Researcher: Our target is a TetR-family transcriptional regulator from Jonesia, possibly one domain of it. Proteins of this family typically bind DNA and switch genes off until a small molecule releases them. The target sequence is MDDNPTTAPTNTSHKRGSGRDRVLDAYINVLLTDGVAAATLDEVARRADISKGGLLHHFKSKDDLTQGLLDRFLTENAAEVAATLNSPDGPILGYLNGSTETGDTFPSLYMAVLRLAGTNNPLVDDALRTSQNAWLTGLQAHIDDPVTARLVHLVGDGLYLHTLLGGTRNPLDEAVIEFAHHIIRDRA
The binder is a 65-residue minibinder, and the starting design is MWRVIYRLLKQGKGDWVVNWLKDRFGDTPAARQLRRTLRDGDLTPRQKFAAVLRYVADALARMAQ

A model of the two together, with the target as the first chain:
């Protein structure tokens, strides 16, 4: 092929076009659509439109493939934590009020990991536990008292679920948020 | 987890939510009805989320018998 080296425009869609990333994307898709039993190396390679030898160049086994998925999950989870806790509204309100955007791929990645969790794989269970601990650890980096950080973590999960169920905020939710702020400012 | 489920419903990915729920509660008439509900273009994501929660509550109640 003639080397007409274009400074290939930075095509972010093609940054994910690395063979390794294509294999991981295919694995996620098979897990989401067809389930864990269907997610063989042959099926993932077929879904990624590469040979099995091409897949084995990136991942030597099914366990390596799963570890690659979990590494991506933990990396993207950390990015979610950082973005939420560095909200312009501050980390407490960012966590308590935060809903991120539509159109991102983190929810699909998370759901793929949840489907793997049904297989009693301790690496998957450890990754999900690490994800939950990353939220608590992130709050602790911004809130000195670890009990207060845990309180904010639990209140945020409860408010989020309650908002979805009711479609509107309970008038007491604002008082709960104000109470959480009071406890934090009132560090003993 | 609930944040993820709701975000998937907003993205129109209700089928993926049902696929995961079937792993836990089986491929039942209730699961198939939930899939039809999550595919209903006239329902809002919040209405779909409420359907998911009702399905889960019913499934857990039956397991507790």
């Amino acid at each position: 092929m003639d080397d007409n080296p274009t400074t290939a425009p930075t095509n972010t869609s093609h940054k994910r076009g690395s063979g390794r990333d294509r294999v991981l994307d295919a694995y996620i898709n098979v897990l989401l659509t067809d389930g864990v039993a269907a997610a063989t190396l042959d099926e993932v390679a077929r879904r990624a439109d590469i040979s099995k030898g091409g897949l084995l160049h990136h991942f030597k086994s099914k366990d390596d493939l799963t570890q690659g998925l979990l590494d991506r999950f933990l990396t993207e989870n950390a990015a979610e934590v950082a973005a939420t806790l560095n909200s312009p509204d501050g980390p407490i309100l960012g966590y308590l009020n935060g809903s991120t955007e539509t159109g991102d791929t983190f929810p699909s990645l998370y759901m793929a990991v949840l489907r793997l969790a049904g297989t009693n794989n301790p690496l998957v269970d450890d990754a999900l536990r690490t994800s939950q601990n990353a939220w608590l650890t992130g709050l602790q980096a911004h809130i000195d008292d670890p009990v207060t950080a845990r309180l904010v973590h639990l209140v945020g999960d409860g408010l989020y679920l309650h908002t979805l169920l009711g479609g509107t905020r309970n008038p007491l939710d604002e008082a709960v948020i104000e109470f959480a702020h009071h406890i934090i400012r009132d560090r003993a | 987890m609930w944040r993820v489920i709701y975000r998937l419903l907003k993205q129109g990915k209700g089928d993926w939510v049902v696929n995961w729920l079937k792993d836990r509660f089986g491929d039942t008439p209730a699961a198939r009805q939930l899939r039809r509900t999550l595919r209903d273009g006239d329902l809002t994501p919040r209405q779909k989320f409420a359907a998911v929660l009702r399905y889960v509550a019913d499934a857990l109640a039956r397991m507790a018998q």
Where on the target does it sit?

Modeller: Mostly on helices. The modelled site has a greasy side, with the target's L161, L164 and L165, and a second nonpolar area around P107, Y110, M111 and L114. Charged target residues lie among them: E80, D104 and D157 are acidic, R115 is basic. The binder's helix 1 supplies R3, V4, Y6, R7, L8 and Q11, its helix 2 supplies W16, N19, W20 and D23, and its helix 4 supplies F49 and L53. Structures and outcomes alike are computed: treat each effect on binding as a model's reasonable guess, not a measurement.

Researcher: Start with helices 2 and 4 of the binder: W to Y at position 16, R to I at position 24 and A to E at position 61. Do these replacements strengthen or weaken the complex with the target?

Modeller: They strengthen it, by prediction, and the variant becomes the baseline. W16 lies against the target's L32 and S108; Y16 keeps only L32. R24 has no steady contact, whereas I24 rests on L164. Position 61 touches nothing before or after. A nonpolar side chain facing L164 may help, but the three replacements came together, so none can be credited alone.

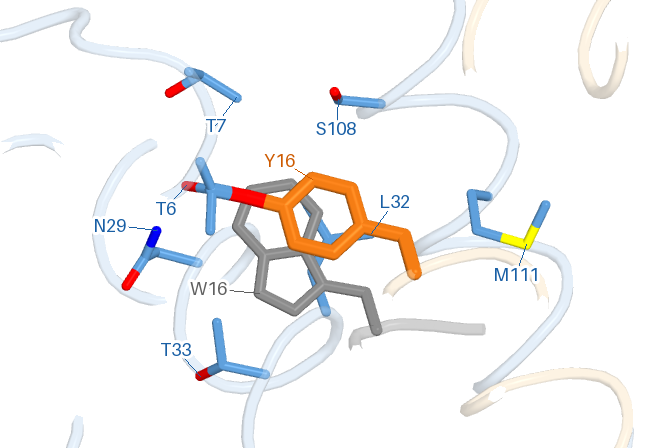
Close-up of W to Y at position 16, old side chain gray and new one orange, with target residues including N29, L32, T33, S108 and M111 in blue. Throughout, dashed lines are the polar contacts of just the one model drawn; the discussion ignores those that don't recur across predictions.

Researcher: Next, I to R at position 5 in helix 1, with V to A at position 17 in helix 2. If you have time, could you check for me whether this pair gives the target a stronger partner than the baseline?

Modeller: No, a much weaker one is predicted, so the baseline stays. I5 and V17 each make only marginal contact with the target's M111. For the variant, the model finds no placement it can trust, so there are no new contacts to read. A charged arginine may be poorly suited to a place beside nonpolar M111, though the pair doesn't separate that from the loss of bulk at position 17.

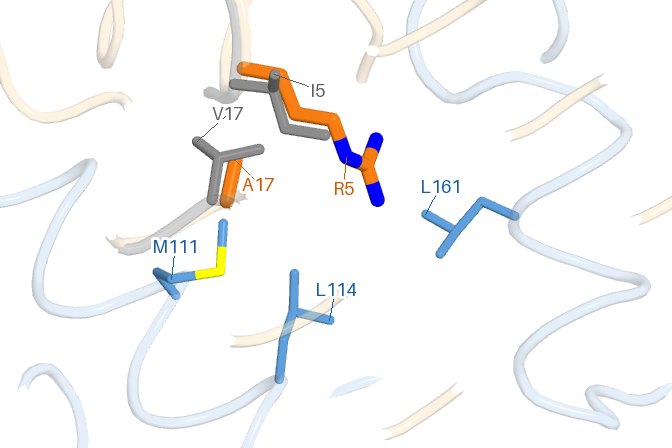
Close-up of I to R at position 5 and V to A at position 17, laid onto the earlier pose, with the target's M111, L114 and L161.

Researcher: I need a binder at least as good as the baseline. Does the variant with R to Y at position 3 and L to Y at position 8, both in helix 1, clear that bar?

Modeller: No, it is predicted to fall far short, and the baseline is kept. R3's side chain hydrogen-bonds to the backbone of the target's Y95 and lies along Y95, L96 and W135. L8 sits on P107 and M111. The variant has no dependable modelled pose. Tyrosine lacks arginine's charge and is bulkier than leucine, so either replacement could be at fault.

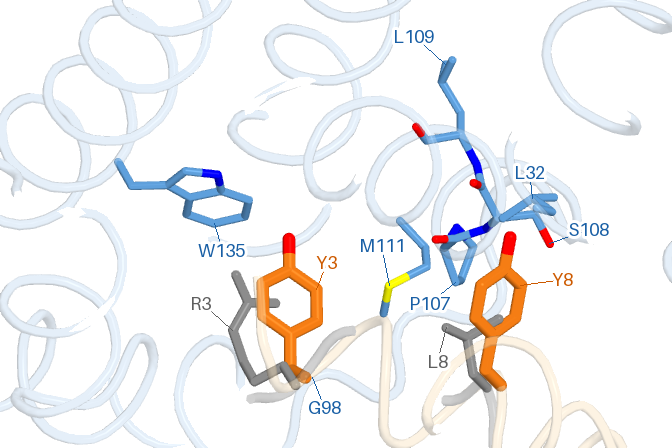
Close-up of R to Y at position 3 and L to Y at position 8, laid onto the earlier pose, with target residues including P107, M111 and W135.

Researcher: In what direction, if any, would N to Q at position 19, in helix 2, move binding to the target?

Modeller: Downward, the model predicts, so N19 stays in the baseline. Its side chain hydrogen-bonds to the backbone of the target's L32, while its own backbone bonds to R115. Q19 keeps the R115 bond but loses the one to L32. Glutamine has the same amide on a longer arm, which probably suits this spot less well. Elsewhere, R3 loses its bond to Y95, and W2 moves from D157 to L161.

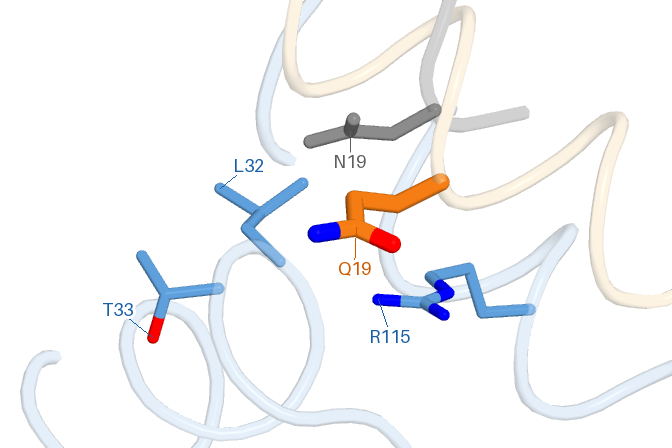
Close-up of N to Q at position 19, with the target's L32, T33 and R115.

Researcher: How would you characterise the impact of Y to F at position 16 on the bound state?

Modeller: Essentially unaltered, by prediction. The baseline keeps Y16. Both side chains rest on the target's L32, and the only difference is tyrosine's hydroxyl. That group appears to add little here; the shared aromatic ring seems to be enough.

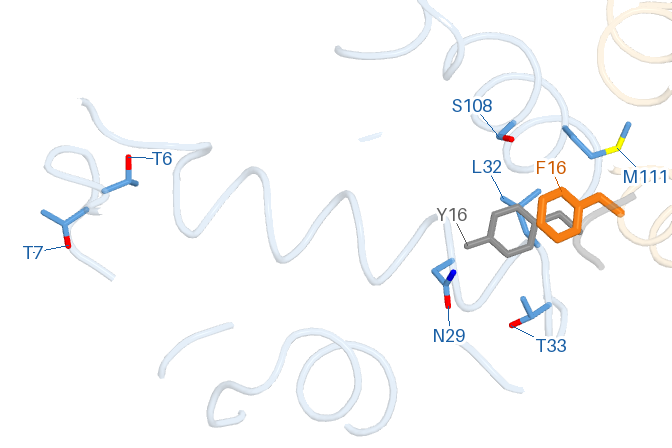
Close-up of Y to F at position 16, with target residues including N29, L32, T33, S108 and M111.

Researcher: Now three in helix 2: Y to H at position 16, N to Y at position 19 and I to V at position 24. Tag the variant with one of: better, worse, tie.

Modeller: Worse, as predicted, and not carried forward. H16 still touches the target's L32. Y19 rests on T33 and keeps its backbone bond to R115, but the side-chain bond to L32's backbone is gone. V24, shorter than isoleucine, no longer reaches L164. The pose also shifts, with R7 gaining T100 and W2 losing D157. The lost polar bond at position 19 is a plausible cause, but the trio can't isolate it.

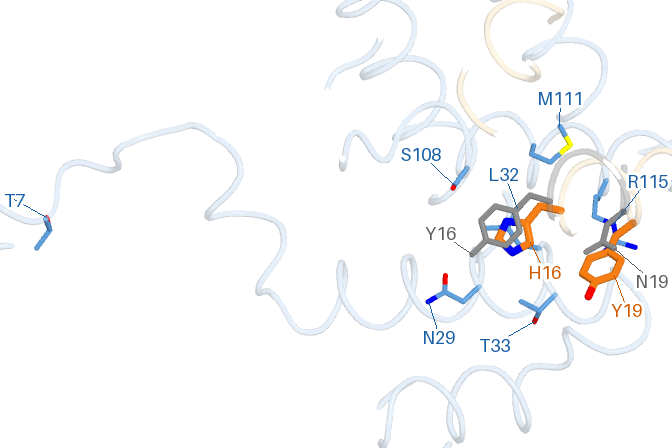
Close-up of Y to H at position 16 and N to Y at position 19, with target residues including L32, T33, S108 and R115.

Researcher: Consider D to N at position 40, in a loop, with L to R at position 60, in helix 4. Do they strengthen or weaken the complex?

Modeller: They strengthen it by a large margin in the predictions, and both enter the baseline. Neither position touches the target before or after. The pose shifts, though: R3 gains Y160, Y6 gains L164, and R7 gains a salt bridge with D104. In exchange, M1 loses a backbone hydrogen bond to D157 and W2 its contact there. The new contacts fit a better interface, but they don't explain how these two replacements bring it about.

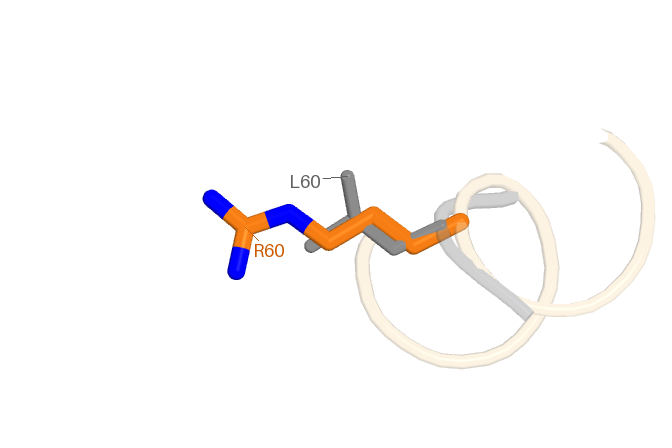
Close-up of L to R at position 60, the old binder laid onto the new pose, with no target residue near enough to be drawn.

Researcher: If you have time, could you check for me whether L to F at position 53, in helix 4, gives the target a stronger partner than the baseline?

Modeller: Yes, a stronger partner is predicted, and F53 joins the baseline. L53 rests on the target's L165 alone; F53 covers both L161 and L165. The larger aromatic side chain probably buries more of this greasy surface.

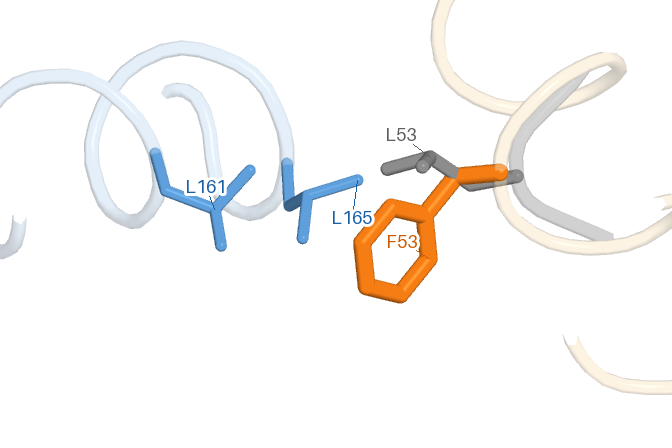
Close-up of L to F at position 53, with the target's L161 and L165.

Researcher: I still need a binder at least as good as the baseline. Does R to E at position 7 in helix 1, with N to Q at position 19 in helix 2, clear that bar?

Modeller: No, it falls far short in the predictions, and the baseline is unchanged. R7 forms salt bridges with the target's E80 and D104 and lies on P107. E7 keeps only P107, and an acid facing two acids should be repelled. Q19 loses both of N19's hydrogen bonds, leaving faint contact with L32 and R115. R46 gains G167. Q19 was predicted to be harmful alone, so the damage need not all come from position 7.

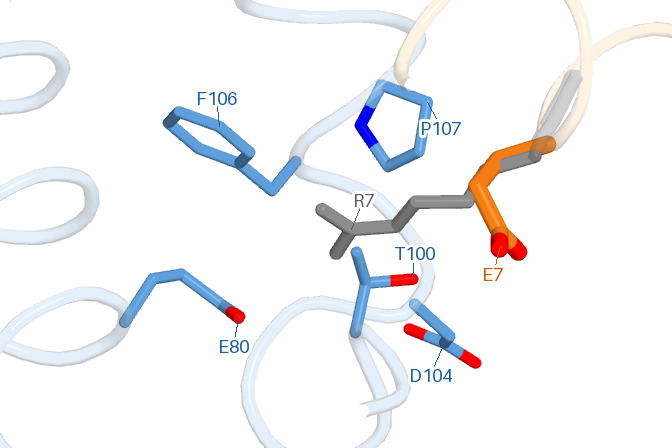
Close-up of R to E at position 7, with the target's E80, T100, D104, F106 and P107.

Researcher: In what direction would R to P at position 7, together with Y to F at position 16, move binding?

Modeller: Sharply downward, by prediction; R7 and Y16 remain. The model can't place this variant reliably, so what replaces R7's salt bridges with E80 and D104, or Y16's contact with L32, is unknown. Y to F at position 16 was neutral on an earlier baseline, so suspicion falls on P7. Proline tends to disrupt a helix, and position 7 is inside one.

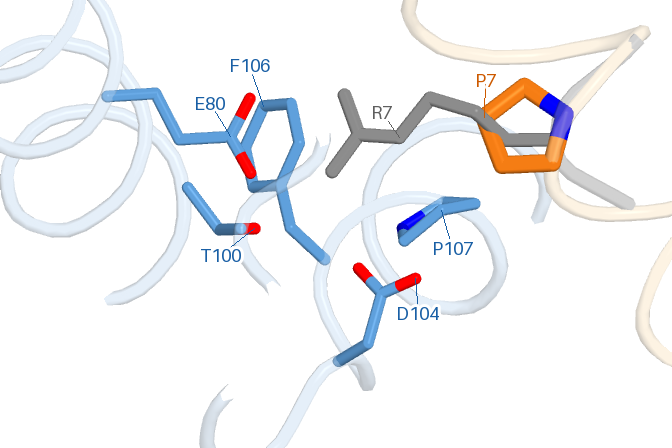
Close-up of R to P at position 7, laid onto the earlier pose, with the target's E80, T100, D104, F106 and P107.

Researcher: How would you characterise the impact of Q to D at position 11, near the end of helix 1, on the bound state?

Modeller: Destabilised, according to the model, so Q11 stays. Its side chain hydrogen-bonds to the backbone of the target's D104. D11 makes no steady contact at all. A negative charge placed near the acidic D104 is probably unwelcome, where neutral glutamine is tolerated.

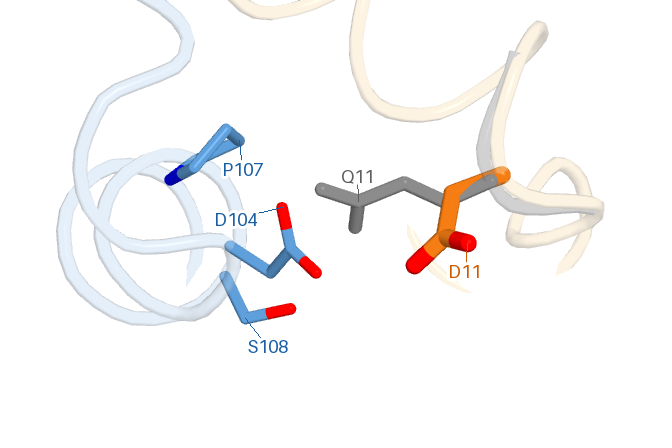
Close-up of Q to D at position 11, with the target's D104, P107 and S108.

Researcher: Tag this variant better, worse or tie: Y to M at position 16 and D to N at position 23, both in helix 2, plus F to V at position 53 in helix 4.

Modeller: Worse, and by a wide margin, in the predictions. The baseline holds. There, Y16 rests on L32, D23 forms a salt bridge with the target's R115, and F53 covers L161 and L165. No trustworthy pose emerges for the variant. It gives up two aromatic rings and a negative charge at once, any of which might matter, and the trio can't rank them.

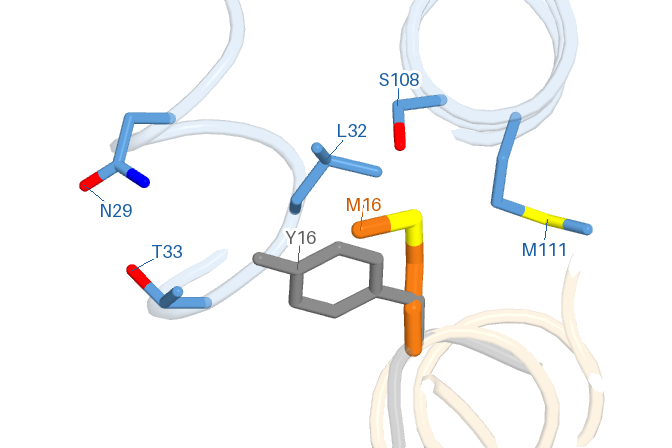
Close-up of Y to M at position 16, laid onto the earlier pose, with the target's N29, L32, T33, S108 and M111.

Researcher: Take D to E at position 23 in helix 2, with F to H at position 49 and A to L at position 50 in helix 4. Do they strengthen or weaken the complex?

Modeller: They weaken it greatly, by prediction, and are dropped. E23 keeps the salt bridge with R115. F49 sits on L161, L164 and L165, but H49 turns to Y160 and H181, touching and hydrogen-bonding to both. L50 moves from slight contact with L165 to I177 and E178. As the pose shifts, M1 gains contacts at G156, D157 and Y160, while R3 loses Y160, Y6 loses L164 and N19 loses its backbone bond to R115. Histidine is more polar than phenylalanine and probably suits the leucines less, though L50 may share the blame.

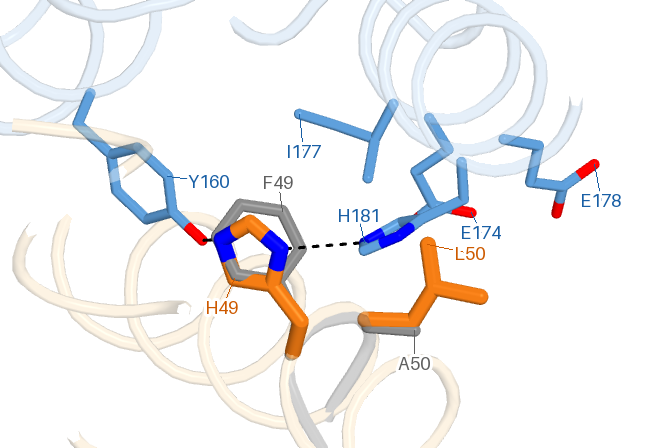
Close-up of F to H at position 49 and A to L at position 50, the old binder laid onto the new pose, with the target's Y160, E174, I177, E178 and H181.

Researcher: If you have time, could you check for me whether R to M at position 7, with A to L at position 50, gives a stronger partner than the baseline?

Modeller: No, a weaker one is predicted, and the baseline stands. M7 touches G98, S99 and P107 but cannot form R7's salt bridges with E80 and D104. L50 finds no steady contact. The pose moves: M1 gains D157 and L161, and R46 bonds to the backbone of I184, but R3 loses Y160, Y6 loses L164 and F49 loses L161. The missing positive charge at position 7 is a likely contributor, not a proven sole cause.

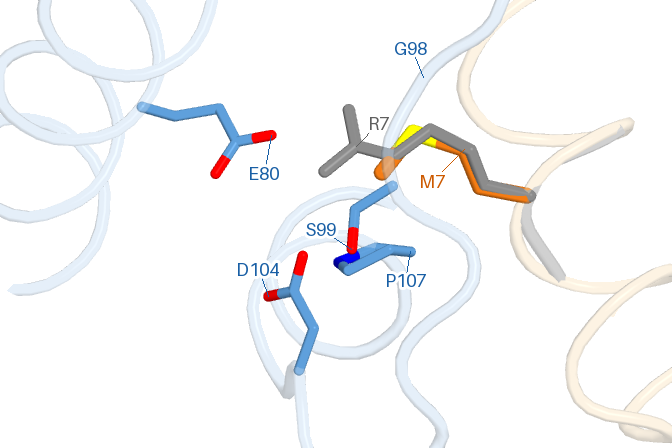
Close-up of R to M at position 7, the old binder laid onto the new pose, with the target's E80, G98, S99, D104 and P107.

Researcher: Does a variant with Y to L at position 6 and K to R at position 10, both in helix 1, and F to L at position 53 in helix 4 at least match the baseline?

Modeller: No, the prediction puts it below, so nothing changes. Y6 rests on the target's L164; L6 has no steady contact. R10 only grazes N97, S99 and T100, where K10 touched nothing. L53 leaves L161 and L165 for Y160. In the shifted pose M1 gains L114 and F49 loses L165. Losing two aromatic side chains from the leucine patch may explain the decline, without showing which matters more.

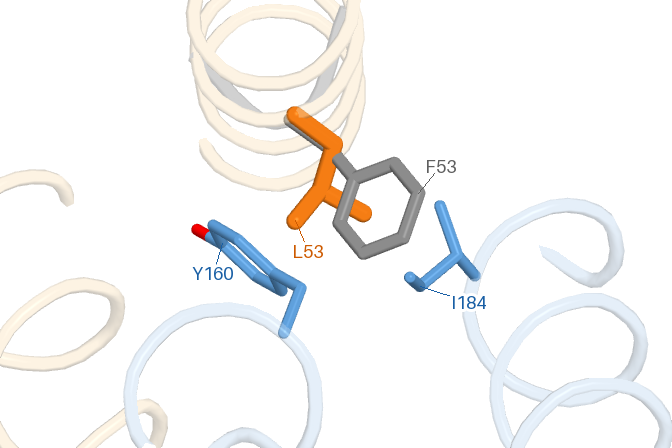
Close-up of F to L at position 53, the old binder laid onto the new pose, with the target's Y160 and I184.

Researcher: In what direction would Q to R at position 11, Y to V at position 16 and F to M at position 53 move binding?

Modeller: Strongly downward, by prediction, and the baseline is retained. R11 touches D104 but loses Q11's hydrogen bond to its backbone. V16 reaches L32 and M111, and M53 keeps L165 but not L161. R3 gains D157 and the backbone of G156 while losing Y95, and K13 gains a salt bridge with D104. The added charge pairing evidently doesn't compensate in the model; the loss of two aromatic rings may be why.

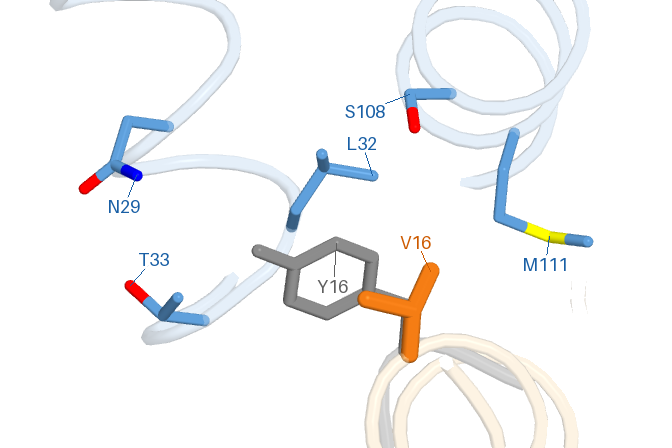
Close-up of Y to V at position 16, with the target's N29, L32, T33, S108 and M111.

Researcher: And I to R at position 24 in helix 2, with F to L at position 53 and R to L at position 60 in helix 4: how would you characterise their impact on the bound state?

Modeller: Strongly destabilised, the model predicts, so the baseline survives. Position 24 has no steady contact either way. L53 swaps L161 and L165 for Y160, while L60 now rests on L164 and L165, where R60 touched nothing. The pose shifts: M1 gains L114, but R3 loses Y160, Y6 loses L164 and F49 loses L161. A nonpolar leucine at position 60 may compete for the greasy patch, though L53 could contribute too.

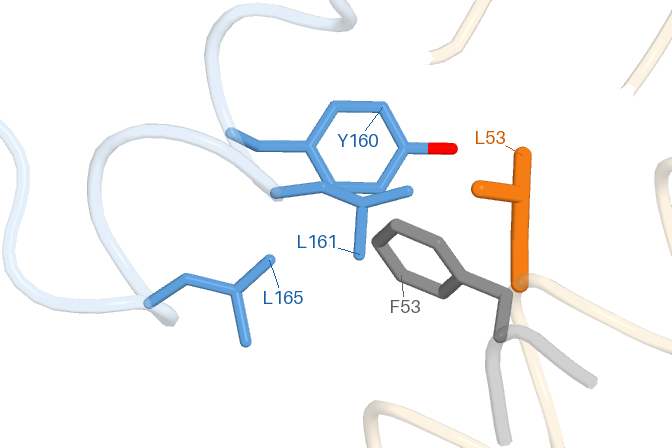
Close-up of F to L at position 53, with the target's Y160, L161 and L165.

Researcher: That was the last variant. Which design is best overall?

Modeller: The baseline that gained F53. It differs from the start by Y16, I24, N40, F53, R60 and E61, and is predicted to be far better than the starting design. Its sequence is MWRVIYRLLKQGKGDYVVNWLKDIFGDTPAARQLRRTLRNGDLTPRQKFAAVFRYVADARERMAQ

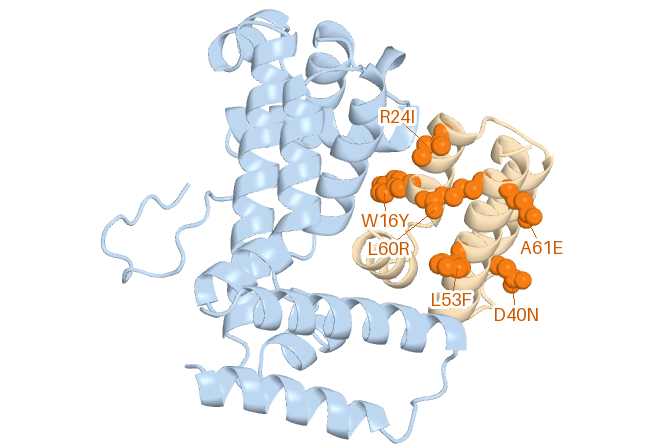
The whole final complex, target pale blue and binder pale orange, with the side chains that differ from the start as orange spheres.

Researcher: So what does this target want from a binder?

Modeller: The predictions favor nonpolar, largely aromatic cover over the target's L161, L164 and L165, from Y6, F49 and F53. Position 53 has the clearest support, since F beat L there as a single replacement. The variants that lost an aromatic at 6 or 49 also did worse, but always alongside other changes.

Position 7 calls for a positive charge facing E80 and D104. E, P and M there all belonged to weaker variants; avoid an acid above all. At position 11, neutral Q is favored over D, and R offered no sign of improvement.

At position 19, keep N: its side chain bonds to the backbone of L32, and the longer Q was worse on its own. Position 16 suits Y or F against L32; H, M and V appeared only in losing combinations. D23 pairs with R115, and E can preserve that pairing, but its separate effect is unknown.

R3, V4, L8 and W20 complete the modelled interface. V4 and W20 were never varied, so their importance is inferred from contacts alone. Finally, look beyond direct contacts: N40 and R60 touch nothing, yet arrived with a large predicted gain. Keeping R60 and avoiding a leucine there is sensible, though its own share of that gain is unresolved.